Side-chain substitutions in a minibinder against a bacterial SWIM-type domain protein

The target was a bacterial SWIM-type domain-containing protein, possibly just one domain of it, and the binder was an 86-residue minibinder.

Target sequence: MLTQPIPEVTSGDVDRVVRRDFPEEKHAEVLEILSVYGRESWQCGEDRVRLAALKLADGDVGKLRGEIDRAVLDYHGVISGAEYPGYAVEVGCCGLPMDDEHCEHAAHAKEVIDDDWRQYRVWLEG

Starting binder sequence: MSAEELAKEIIEKIRESIEEGSEEFREYLFDVSEYSYSELPEILKIVNEEVEKFPPEYSIDVYFDLSKGYLVVEIDFDKYERELLR

Predicted structure:
């Protein structure tokens, strides 16, 4: 069965990426922006969502603010765009179930998912 | 229809689905393309505050698909979807 692995991340990973991607003088502002997501009881997965937003921001505070504001409304889109950016572009338009044995995209889907996972792990751990 | 009225309609749909029961995943789409960006958080808040009162054995996920102009409600009677965010 084809699945998209879920990254197991912590607040420690969030702190490390903030220090890695932003100069020290920006850290207080970055942490304040990140805190916007998770203020409501239904806004779960704070570390995962925040890391996704940090990846999409690519070191740009303005972009980070935009991604966090978007996550409040559409956290699936933020997570998907950071963790599995290739999947939606290359596979999601197939129309057949991902695990259908007759779908030629099934083999391609696995390759795309593996590539997406690898790029995310490289980004997260680098 | 006002943001509050839409939120109530969504909540009623969720309540109806829960009362009907199912062993299958359910998905509902609500067109929100006519609402301003400033109205969307209110809809989400009202719906989620009510959803938190539902029996905990259901996995109910409410979010926007802004690219398509929908509010999405996903109900999973085996809690699979909720565990994706843990």
């Amino acid at each position: 069965m084809l699945t998209q692995p879920i990254p197991e991340v912590t607040s420690g990973d969030v702190d490390r990426v903030v220090r890695r991607d932003f100069p020290e003088e920006k850290h207080a502002e970055v942490l304040e922006i990140l805190s916007v997501y998770g203020r409501e009881s239904w806004q779960c997965g704070e570390d995962r969502v925040r890391l996704a937003a940090l990846k999409l921001a690519d070191g740009d505070v303005g972009k980070l603010r935009g991604e966090i504001d978007r996550a409040v409304l559409d956290y699936h889109g933020v997570i998907s765009g950071a963790e599995y950016p290739g999947y939606a572009v290359e596979v999601g338009c197939c129309g057949l179930p991902m695990d259908d044995e007759h779908c030629e995209h099934a083999a391609h889907a696995k390759e795309v998912i593996d590539d997406d996972w690898r790029q995310y792990r490289v980004w997260l751990e680098g | 229809m006002s943001a509050e009225e839409l939120a109530k309609e969504i909540i009623e749909k969720i309540r109806e689905s829960i009362e009907e029961g199912s062993e299958e995943f359910r998905e509902y789409l609500f067109d929100v393309s006519e609402y301003s960006y400033s109205e969307l958080p209110e809809i989400l808040k009202i719906v989620n505050e009510e959803v938190e009162k539902f029996p905990p054995e259901y996995s109910i996920d409410v979010y926007f698909d802004l690219s398509k102009g929908y509010l999405v409600v996903e109900i999973d009677f085996d809690k699979y979807e909720r565990e994706l965010l843990r």

The site on the target comprised the helical residues Asp69, Arg70, Val72, Leu73, Tyr75 and His76, and the loop residues Glu40, Ser41, Trp42 and Asp74. All structures and binding outcomes below came from computation, and none was measured. Each substitution was made in the binder, and each variant was compared with the current lead, initially the starting design.

1. E52L replaced a helix 2 glutamate that hydrogen-bonded to the target's Ser41 and the backbone of Trp42. Predicted binding was much weaker. The variant could not be placed reliably on the target. Leucine's side chain cannot form hydrogen bonds, which may have mattered in this design.

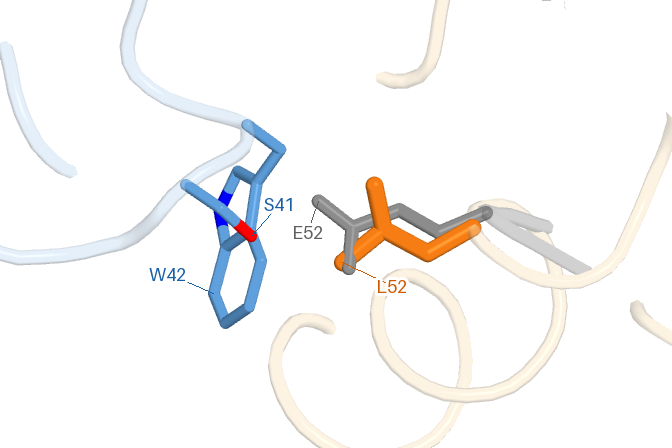
E52L overlaid on the earlier design's pose, with the old side chain gray, the new one orange, and target residues Ser41 and Trp42 blue. In every panel, a dashed line is a polar contact in that particular model; the text counts only contacts that most of the models share.

2. P41F changed a helix 2 proline that rested against the target's Leu73. The variant was a poorer predicted binder. Its position on the target was uncertain, so any explanation is tentative, but phenylalanine may have been too bulky here.

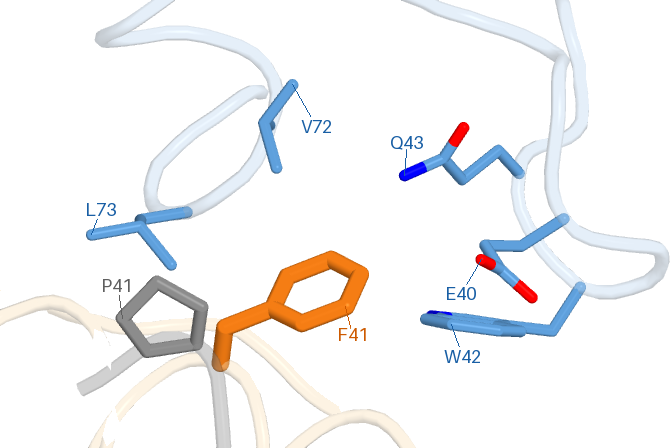
P41F with target residues including Trp42, Val72 and Leu73.

3. L85F altered a helix 3 leucine in contact with the target's Cys44 and Tyr75. The substitution was predicted to be tolerated, and the lead stayed as it was. Phenylalanine met the same two residues, suggesting that either hydrophobic side chain served.

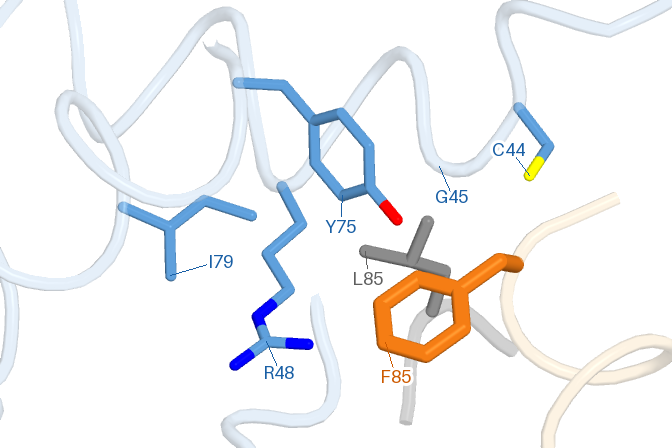
L85F with target residues including Cys44 and Tyr75.

4. K45H removed a helix 2 lysine that formed a salt bridge with the target's Glu40 and lay against Trp42. Predicted affinity was lower. No dependable binding arrangement emerged. Histidine is shorter and mostly uncharged at neutral pH, so it was probably a poor partner for Glu40.

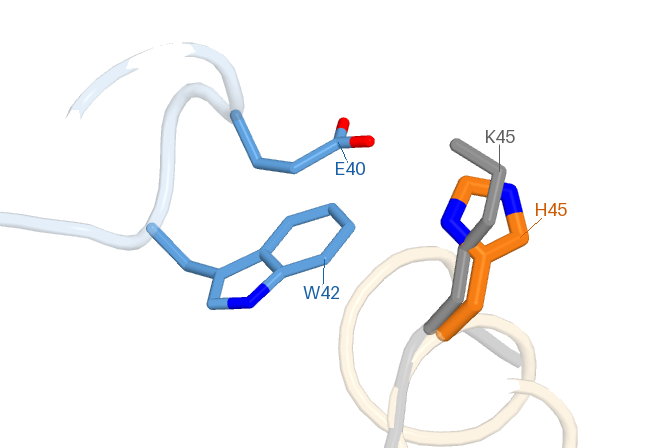
K45H overlaid on the earlier design's pose, with target Glu40 and Trp42.

5. Y63W exchanged a strand 2 tyrosine that packed against the target's Tyr75 and His76. Predicted binding was stronger, and this variant became the current lead. Tryptophan kept both partners, and its larger ring system plausibly covered them more fully.

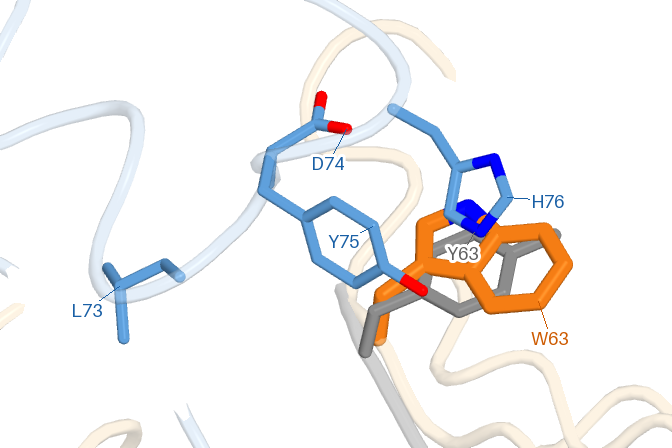
Y63W with target Leu73, Asp74, Tyr75 and His76.

6. E49Y replaced a helix 2 glutamate that touched the target's Trp42 and sat near the similarly charged Glu40. The change was predicted to be damaging. Tyr49 made no consistent target contact, and the salt bridge from binder Lys45 to target Glu40 disappeared. Glu49 may have helped position that lysine, one helical turn away.

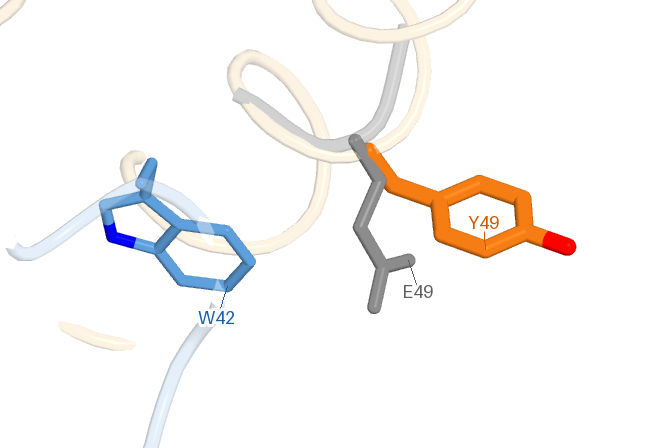
E49Y with target Trp42.

7. D61S changed a strand 2 aspartate that hydrogen-bonded to the target's Tyr75 and His76. The result was a far poorer predicted binder. Serine only grazed Tyr75, although binder Leu85 regained contact with target Cys44 and Tyr75. The short hydroxyl side chain apparently could not replace a carboxylate serving two partners.

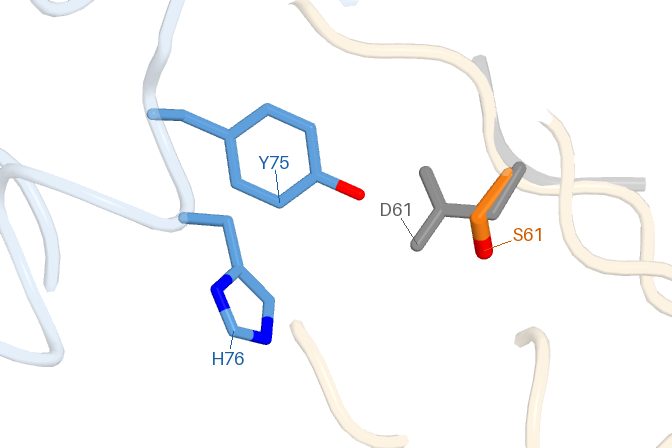
D61S with target Tyr75 and His76.

8. L66M altered a loop leucine lying against the target's Leu73 and Asp74. Predicted affinity was essentially unchanged, and the substitution was not kept. Methionine held both contacts, reached target Arg70, and hydrogen-bonded through its backbone to Asp74. A flexible hydrophobic chain of similar size seemed an adequate stand-in.

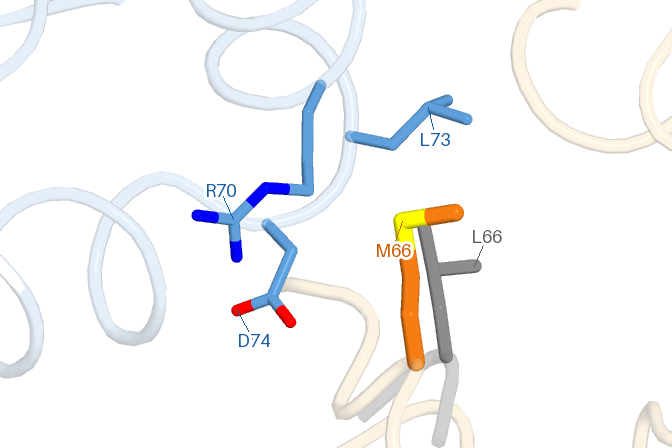
L66M with target Arg70, Leu73 and Asp74.

9. L40K replaced a helix 2 leucine that packed against the target's Leu73. It was predicted to be advantageous and joined Y63W in the current lead. Lysine still touched Leu73, so the contacts alone did not explain the gain. Its long hydrocarbon stem could have preserved the packing while its positive tip suited a target rich in acidic residues.

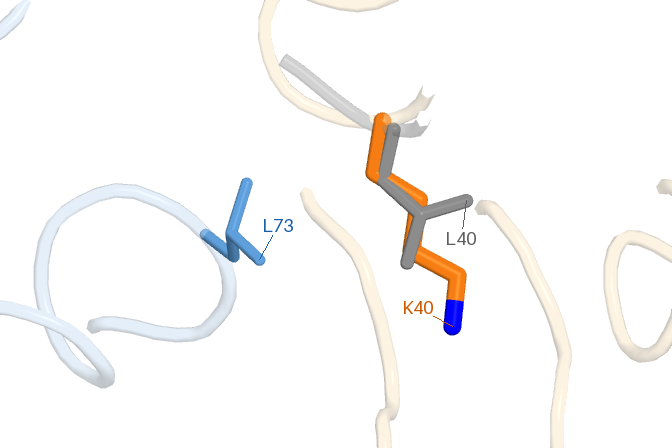
L40K with target Leu73.

10. D65E lengthened a strand 2 aspartate that sat close to another negative charge, the target's Asp74. Predicted binding was about the same, so Asp65 remained. Glutamate made only marginal contact with Asp74, and any relief of repulsion was apparently too small to matter.

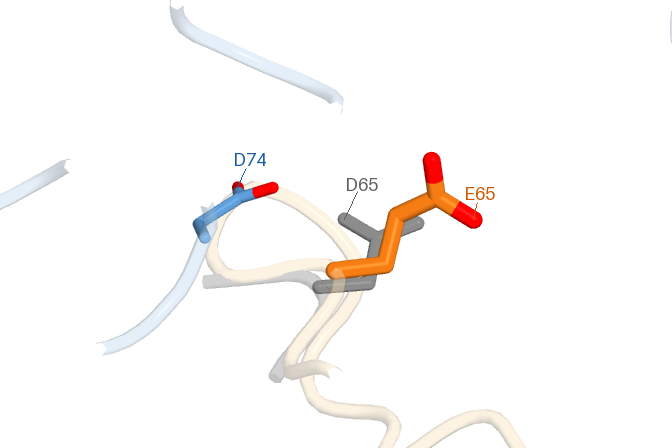
D65E with target Asp74.

11. L6Y changed a helix 1 leucine with no consistent target contact. Predicted affinity was lower. Tyrosine also stayed clear of the target, leaving the loss unexplained by contacts. The larger ring may have disturbed the binder's own packing.

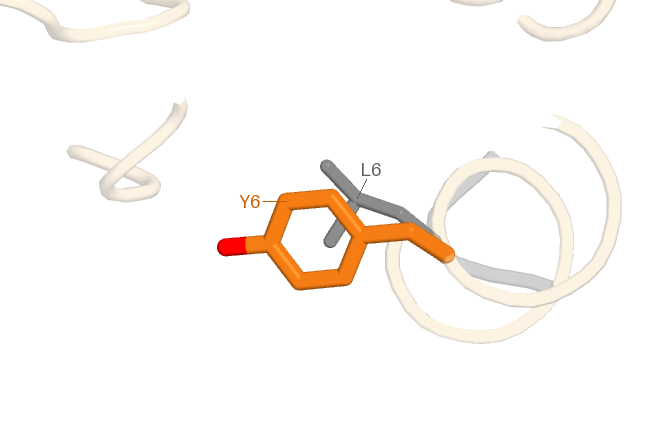
L6Y, with no target residue near enough to draw.

12. K40T replaced the recently introduced lysine, which lay against the target's Leu73. Predicted binding was much weaker. Threonine scarcely reached Leu73, and binder Tyr37 lost its contact with that residue too. Since leucine and lysine both packed there, the short, branched threonine probably lacked the necessary reach.

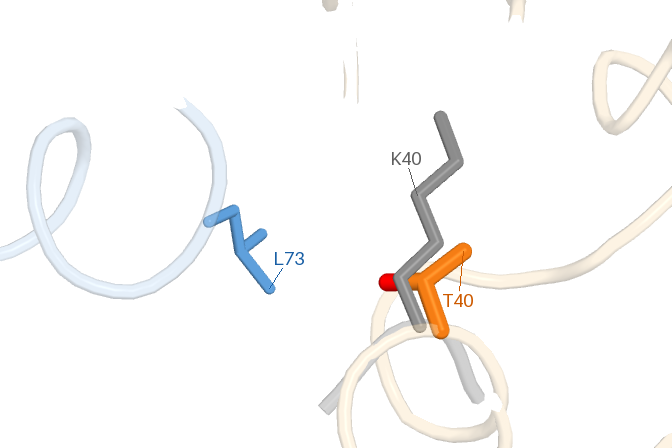
K40T with target Leu73.

13. K45D reversed the charge of the lysine that paired with the target's Glu40 and touched Trp42. This was predicted to be severely damaging. Aspartate still met Trp42, but the salt bridge was gone. Together with K45H, this suggested that the position needed a long, positively charged side chain.

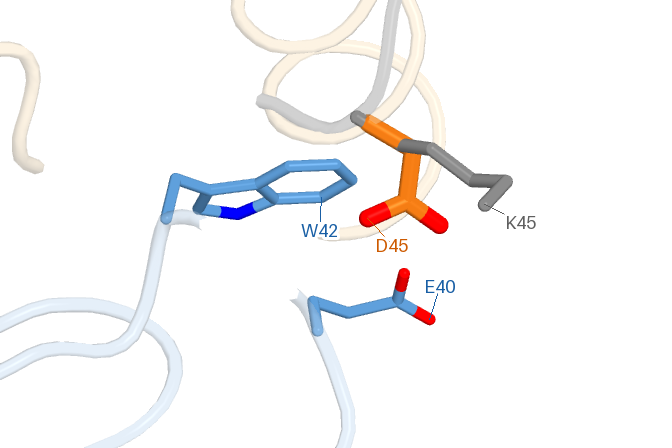
K45D with target Glu40 and Trp42.

14. L66Y returned to the loop leucine, which in the current lead touched the target's Arg70, Leu73 and Asp74 and hydrogen-bonded through its backbone to Asp74. Predicted affinity was far lower. Tyrosine retained the hydrogen bond and the Arg70 and Leu73 contacts but no longer packed against Asp74, while binder Tyr37 lost touch with Leu73. The rigid ring may have upset packing that methionine could adapt to.

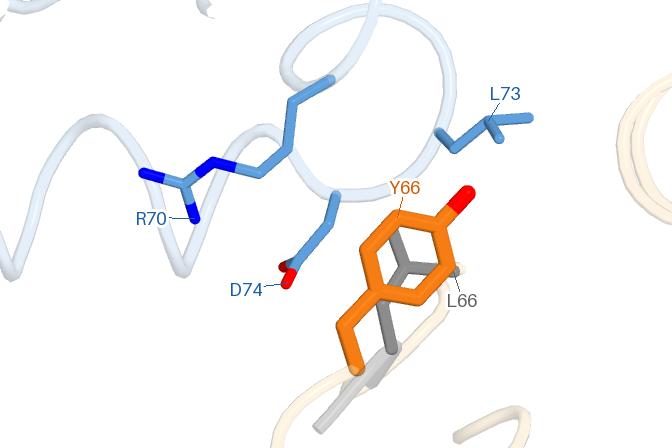
L66Y with target Arg70, Leu73 and Asp74.

15. V32A shortened a loop valine that had no regular contact with the target. The variant was a better predicted binder and became the current lead. Alanine made no such contact either, so the interface offered no explanation. An indirect effect on the loop's shape was one possibility.

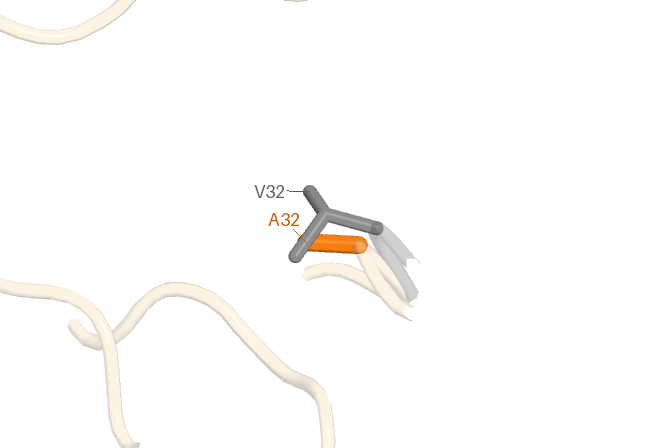
V32A, with no target residue near enough to draw.

16. L66R put a charged residue in place of the leucine touching the target's Arg70, Leu73 and Asp74. Predicted binding was much weaker. The backbone hydrogen bond to Asp74 survived and binder Asp61 gained packing against target Tyr75, but Arg66 lost the leucine's packing and sat near Arg70. Repulsion between the arginines probably compounded the loss of hydrophobic contact.

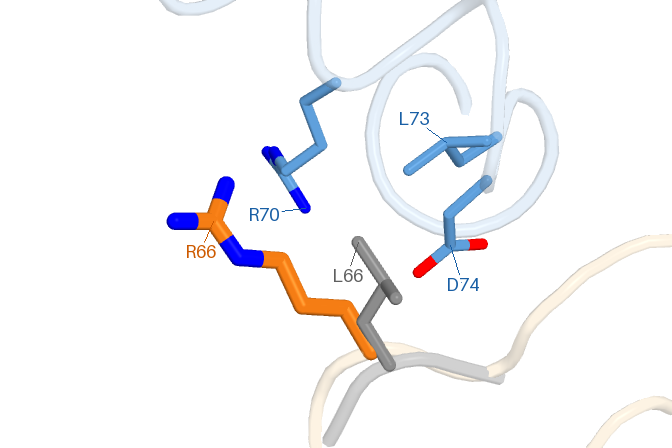
L66R with target Arg70, Leu73 and Asp74.

17. E52L was tried again, now in a lead whose Glu52 hydrogen-bonded only to the target's Ser41. This time it was predicted to be tolerated, though it brought no gain and was not kept. Leucine brushed Ser41 and Trp42, and binder Leu84 picked up a contact with target Ile6. The lead may have come to depend less on Glu52, but no variant showed which of the intervening substitutions was responsible.

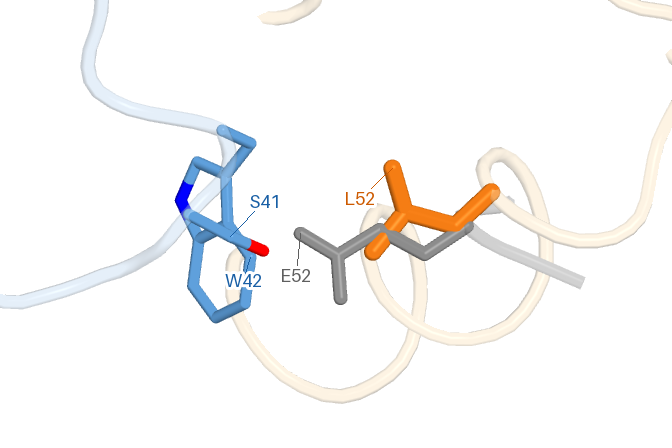
E52L with target Ser41 and Trp42.

The best design overall carried V32A, L40K and Y63W. Its predicted binding was much stronger than that of the starting design, and its interface was modelled with confidence.

Final binder sequence: MSAEELAKEIIEKIRESIEEGSEEFREYLFDASEYSYSEKPEILKIVNEEVEKFPPEYSIDVWFDLSKGYLVVEIDFDKYERELLR

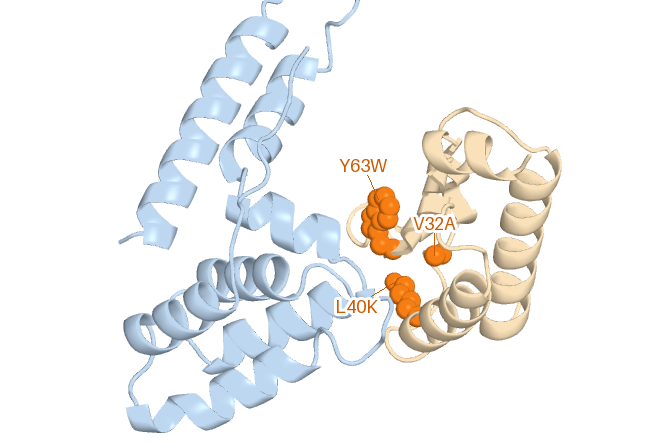
The whole final complex, with the target pale blue, the binder pale orange, and side chains that differ from the start as orange spheres.

The predictions favored a binder that surrounded the target's Leu73, using Tyr37, Lys40, Pro41, Leu44, Phe64 and Leu66, with Phe64 adding a backbone-to-backbone hydrogen bond. Position 40 did best with long-chained lysine, position 41 with compact proline, and position 66 with leucine or methionine. Against the target's Tyr75 and His76, they favored a large aromatic at binder position 63 and a hydrogen-bonding aspartate at 61. At the target's Glu40 and Trp42, they favored Lys45 with its salt bridge intact, while binder Asn48 also lay against Trp42. Glu52 mattered greatly in the starting design but was replaceable by leucine in the final one.

The predictions argued against threonine at binder position 40, phenylalanine at 41, loss of the positive charge at 45, tyrosine at 49, serine at 61, and tyrosine or arginine at 66. Away from the interface, they preferred alanine to valine at 32 and leucine to tyrosine at 6.